Designing a minibinder against a methyltransferase DNA-binding domain

The target is a protein from Arenivirga flava that contains a methylated-DNA-[protein]-cysteine S-methyltransferase DNA-binding domain. The sequence used here may be just one domain of it.

Target sequence: MPARASARPAPSPDAGPFEEPQPDDAEDFAGRVHELVVEIPPGRTMTYGEIAAALGSRASRMVGQVMSHSGGTLPWWRVVRSGGHPPLGHEEAALPHYEAEGTPVVPAGTIAGYRVDVARARWTPEG

Starting binder, 69 residues: DELMEIFVEALLPMSVPQLKEMLKIIRKMERALKREMKRNGPTKESKEMLDFLDYYEMTTEEYKHYLEQ

Backbone model:
Amino acid sequence: MPARASARPAPSPDAGPFEEPQPDDAEDFAGRVHELVVEIPPGRTMTYGEIAAALGSRASRMVGQVMSHSGGTLPWWRVVRSGGHPPLGHEEAALPHYEAEGTPVVPAGTIAGYRVDVARARWTPEG
Amino acid sequence: DELMEIFVEALLPMSVPQLKEMLKIIRKMERALKREMKRNGPTKESKEMLDFLDYYEMTTEEYKHYLEQ
């Protein structure tokens, strides 16, 4: 008996690991970033790269662009740069949020003087 | 990575035009590195450099957008 045939989706294009989405995909990507960021619990964080990976992308630049353009109404302090550093320029504004939420922070040799302890604060949407 | 953050903090005094020029430089470096990796194969060092340049580009672009607001 022949195996039961099913319709297969069209093959995904073999895009390089650093290709960016098309414009329509970019709007969908922004919505997915927003949905993920609002799910990050108080006291927890994700890095830009971790968000990109969770959405099937290696382009952390795309996440940064979304957060820059439309992140102001989101818990933006829960999205951190590699190493646990708050968004550049926002270090003083972020600290009261970390204090209020119990986000683990540690001293850092940066101008800000602190960073989020990503090993303790890291959150994933069940990977 | 404290060295990375020294480079990032060097962005703080830059103007928007200076950040635009920095982005052009970073992007040229990324393209050249990717061409080298394609020709000669990636190494631990070239992968680390590409990760640094990607991070620096993201941070530079994000900061430029912050200042433009």

The site combines helical target residues, including Y48, R61, Q65 and S68, with loop residues such as R81, L88, H90 and I111. The binder meets it with helices 1 and 3. The structures and binding effects that follow, however plausible, are all computed rather than measured.

1. The first design pairs the edits E9A and E62L. Honestly, the double mutant looks like a step backward in predicted binding. Binder E9 lies against target T110 and I111 and hydrogen-bonds to the I111 backbone, while binder E62 touches and hydrogen-bonds to target Y48. Neither new side chain can form such bonds, but the variant has no reliable pose and the edits cannot be judged separately.

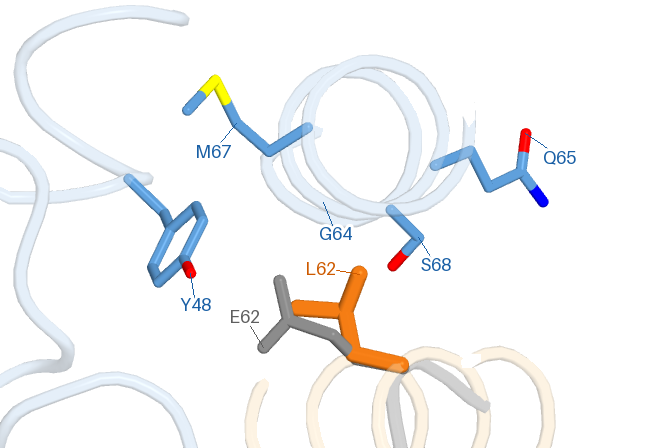
E62L laid onto the earlier pose near target Y48, G64 and M67, with the old side chain gray, the new one orange and target residues blue. Here and below, any dashes link polar atoms that lie close in one sampled model; only those that persist from model to model count as bonds in the text.

2. Bearing Y66L, the binder is predicted to bind less strongly. The tyrosine, on helix 3, rests against target H90, and the leucine variant cannot be placed with confidence. A shorter, branched side chain may struggle to reach that loop.

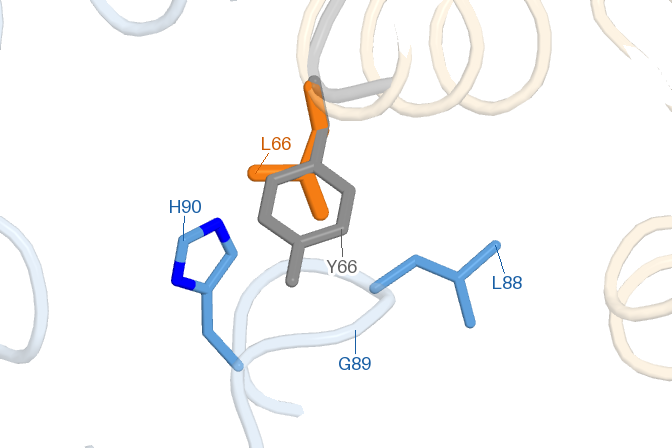
Y66L on the earlier pose, with target L88, G89 and H90.

3. The edit L11V gives a predicted loss of affinity. Binder L11, on helix 1, is part of a hydrophobic cluster around target L88. Valine is shorter and less comfortable in a helix, and either could matter, though the new pose is too uncertain to tell.

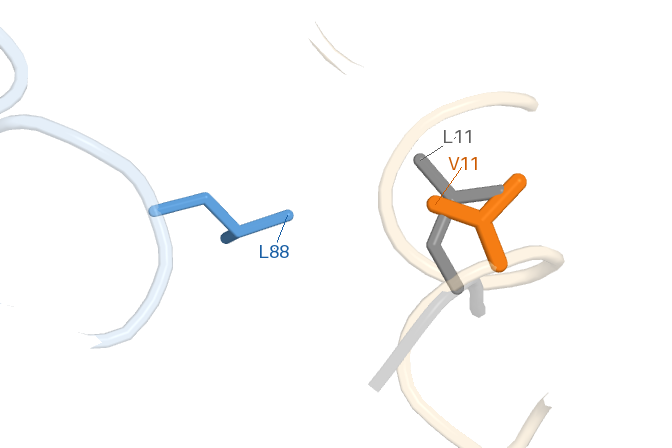
L11V on the earlier pose, beside target L88.

4. Under E61Y, predicted affinity moves sharply upward. The glutamate on helix 3 hydrogen-bonds to target Q65, whereas tyrosine lies against Q65 and S68 and hydrogen-bonds to H69. The ring probably helps by covering more of the target helix while keeping a polar tip. Binder D54 also picks up contact with target A59 and a hydrogen bond to the S60 backbone. This becomes the best design so far.

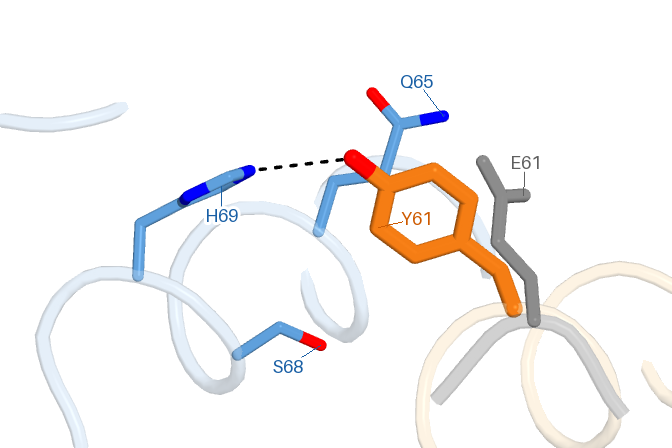
E61Y with target Q65, S68 and H69.

5. With Y61 in place, the next edit is E62M. Honestly, this mutant looks like a big step backward in modelled binding, and no dependable pose emerges. Methionine cannot keep the glutamate's hydrogen bond to target Y48, though that alone need not explain the drop.

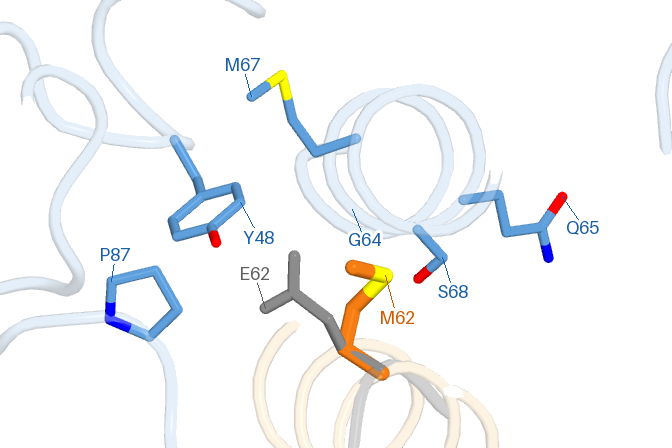
E62M on the earlier pose, among target Y48, G64, M67 and P87.

6. Bearing E9L, the binder is expected to hold the target less tightly. Leucine gives up the glutamate's contacts with target T110 and I111, including the backbone hydrogen bond, and finds no lasting partner. Binder L12 now touches I111, but apparently does not make up the difference.

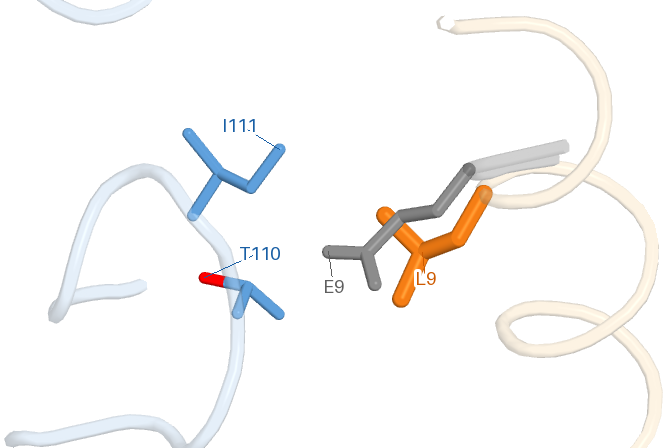
E9L with target T110 and I111.

7. The edit Y66M leaves predicted affinity about level. In the best design so far, binder Y66 rests on target G89 and H90 and hydrogen-bonds to the G89 backbone. Methionine keeps the packing without the bond, suggesting that reach matters more here than the hydroxyl. Tyrosine stays.

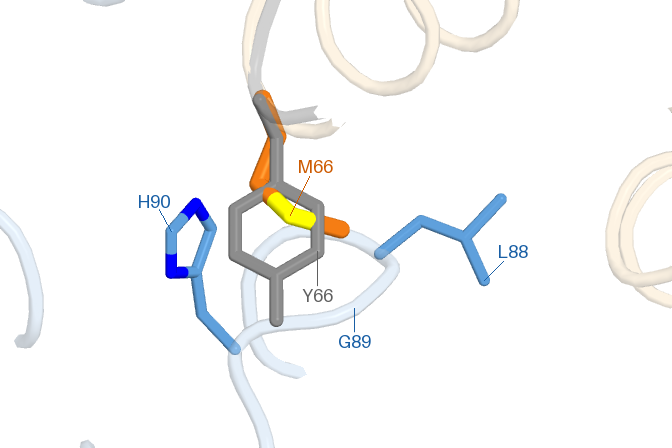
Y66M with target L88, G89 and H90.

8. Under R27Q and Y55W together, predicted affinity falls steeply, and the binder's placement becomes uncertain. Binder R27, on helix 2, has no persistent contact with the target. Binder Y55, on helix 3, hydrogen-bonds to target R81 and lies against R81 and S82. Tryptophan may be too bulky there, but losing the arginine could also affect the binder itself.

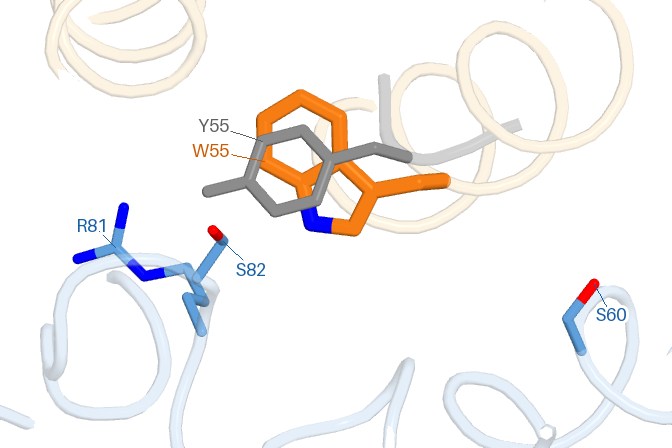
Y55W with target S60, R81 and S82.

9. Honestly, the Y61L mutant looks like a major setback for predicted binding, with no convincing pose. Leucine lacks both the flat ring that covers target Q65 and S68 and the hydroxyl that can bond to H69. Hydrophobicity alone seems insufficient on this polar surface.

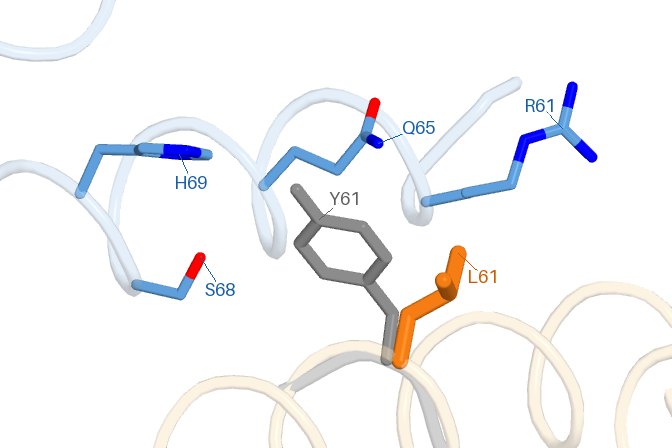
Y61L with target R61, Q65, S68 and H69.

10. Bearing M58I, the binder is predicted to bind far less strongly. Binder M58 sits in the middle of helix 3's contact face, among target Y48, S60, R61 and R81. The isoleucine variant finds no clear position, perhaps because a side chain that branches near the backbone cannot follow methionine's flexible path.

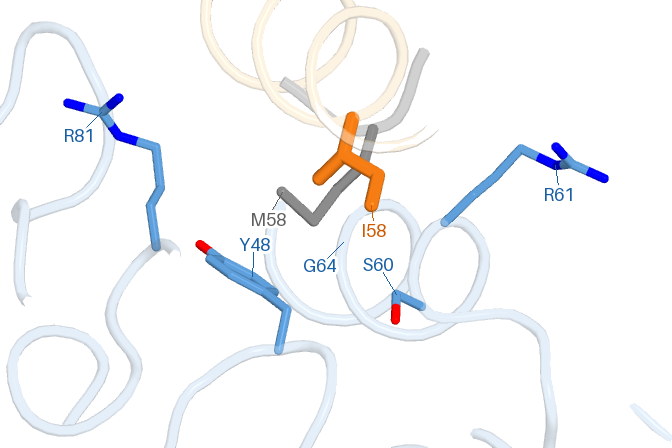
M58I among target Y48, S60, R61, G64 and R81.

11. The edit E5R brings a large predicted loss of affinity. Binder E5, early in helix 1, forms a salt bridge with target R81 and touches H85 and T110. The new pose is unreliable, but reversing the charge presumably turns attraction to R81 into repulsion.

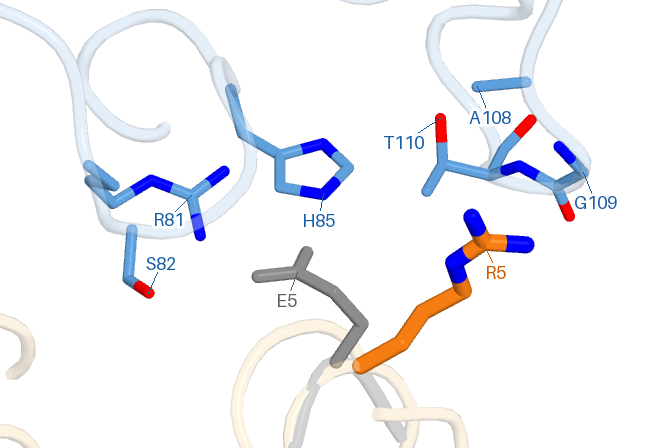
E5R on the earlier pose, near target R81, H85 and T110.

12. Under L12D, computed affinity drops a long way, and the model cannot settle on a pose. Binder L12 leans on target L88. Aspartate would remove that hydrophobic contact and put a charge against a nonpolar side chain, a likely source of the loss.

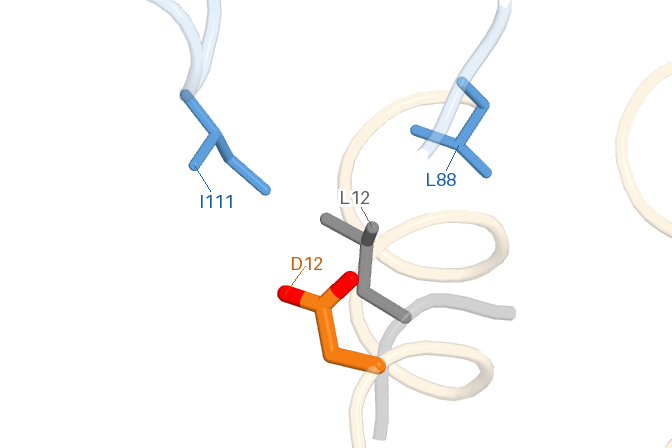
L12D with target L88 and I111.

13. This design combines Y55E and H65F, both on helix 3. Honestly, the pair looks like an improvement in predicted binding. E55 gives up the tyrosine's contacts with target R81, still touches S82 and gains a hydrogen bond to its backbone. Binder F65 covers target S68 and H69 as the histidine does, without its bond to the S68 backbone. Meanwhile, binder L12 gains contact with target I111, and binder E9 leaves target T110. Neither edit can be credited alone, and both carry forward in the best design so far.

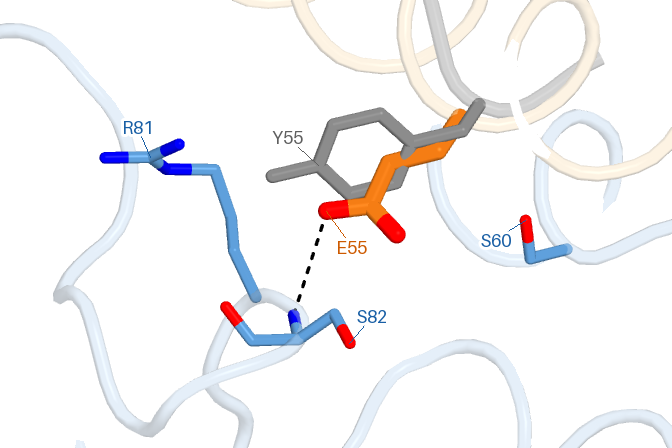
Y55E with target S60, R81 and S82.

14. Bearing L11F, the binder is predicted to bind more weakly. Binder L11 now only grazes target L88, and phenylalanine makes fuller contact. However, binder L12 loses L88, and binder E9 loses both its packing and its hydrogen bond with target I111. The larger ring may nudge helix 1 out of place.

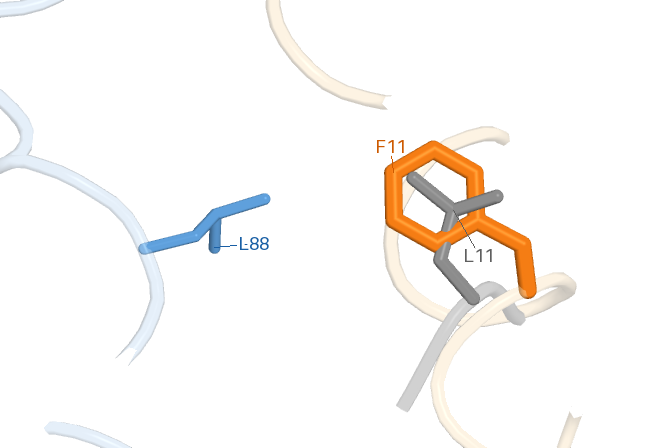
L11F beside target L88.

15. The edit E55D lowers predicted affinity. Aspartate is one carbon shorter than glutamate, and it hydrogen-bonds to target S60 instead of touching S82 and bonding to its backbone. Keeping the charge is apparently not enough.

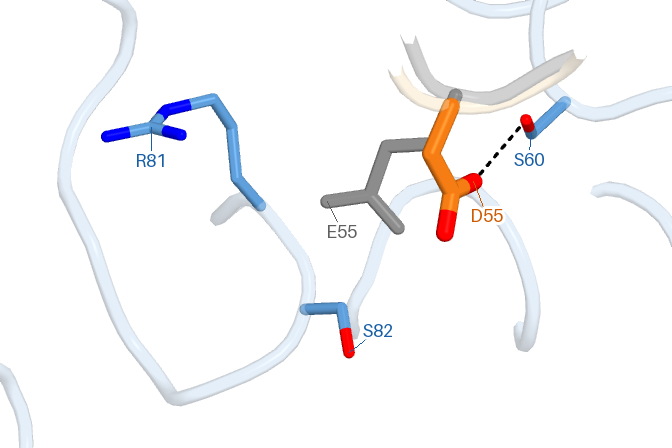
E55D with target S60, R81 and S82.

16. Under E55N, predicted affinity hardly moves, and E55 stays. Asparagine makes the same switch from target S82 to S60 as aspartate, so the contacts do not explain their different outcomes. A neutral amide may simply be easier to accommodate at that shorter reach.

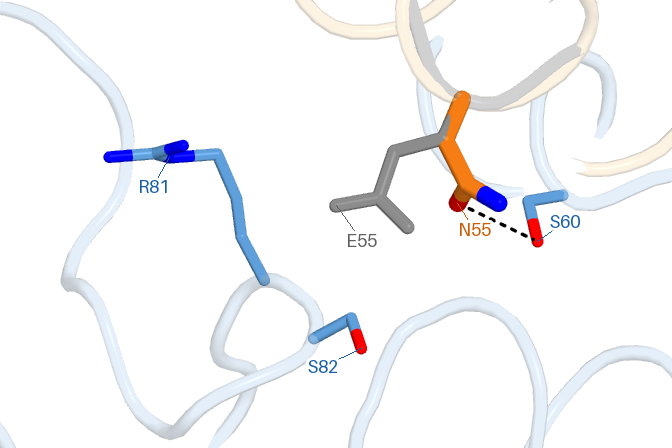
E55N with target S60, R81 and S82.

17. E62M returns, now alongside E55 and F65. Honestly, this mutant looks like a step forward in predicted binding, and it is kept. Methionine preserves the glutamate's packing on target Y48 and G64 while dropping the hydrogen bond to Y48. An uncharged side chain may suit that spot, but the same edit fares far worse in design 5. Its value evidently depends on binder position 55, 65 or both, in a way the contacts leave unexplained.

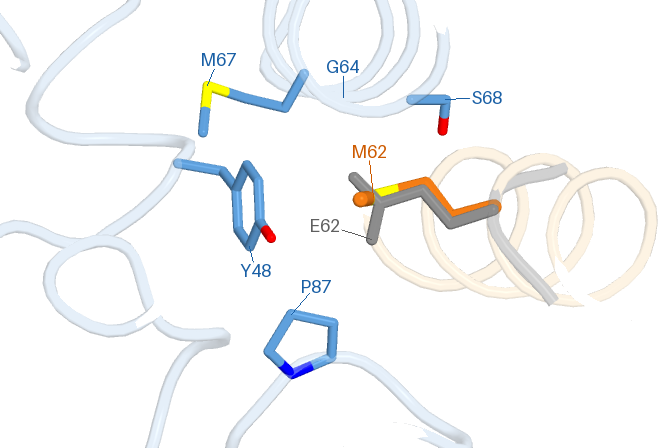
E62M with target Y48, G64, M67, S68 and P87.

Design 17 is the best overall, carrying Y55E, E61Y, E62M and H65F. Its interface is modelled with confidence, and its predicted binding is far better than the starting design's.

Final sequence: DELMEIFVEALLPMSVPQLKEMLKIIRKMERALKREMKRNGPTKESKEMLDFLDEYEMTTYMYKFYLEQ

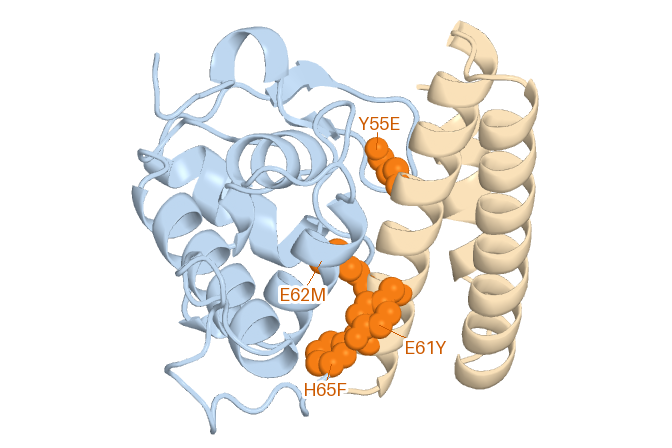
The final complex, with the target pale blue, the binder pale orange and the side chains that differ from the start as orange spheres.

So what does this target want? On binder helix 1, the predictions favor glutamate at 5 for target R81, glutamate at 9 for the target I111 backbone, and leucines at 11 and 12 against target L88. Binder V8, T59 and Y63 also surround that leucine, while binder D51 pairs with target R58, and binder D54 and E57 with target R61, though none of these is tested by an edit.

On helix 3, the predictions favor flexible methionine at 58 and a hydroxyl-tipped ring at 61, where tyrosine gives the standout gain. Position 66 seems to need reach toward target G89 and H90, from tyrosine or methionine. Glutamate or asparagine suits 55 alongside F65, and methionine at 62 helps only in the design that already has E55 and F65.

The predictions argue against a positive charge at binder position 5, aspartate at 12 or 55, isoleucine at 58, and leucine at 9, 61 or 66. At 11, both the smaller valine and the larger phenylalanine are expected to weaken binding.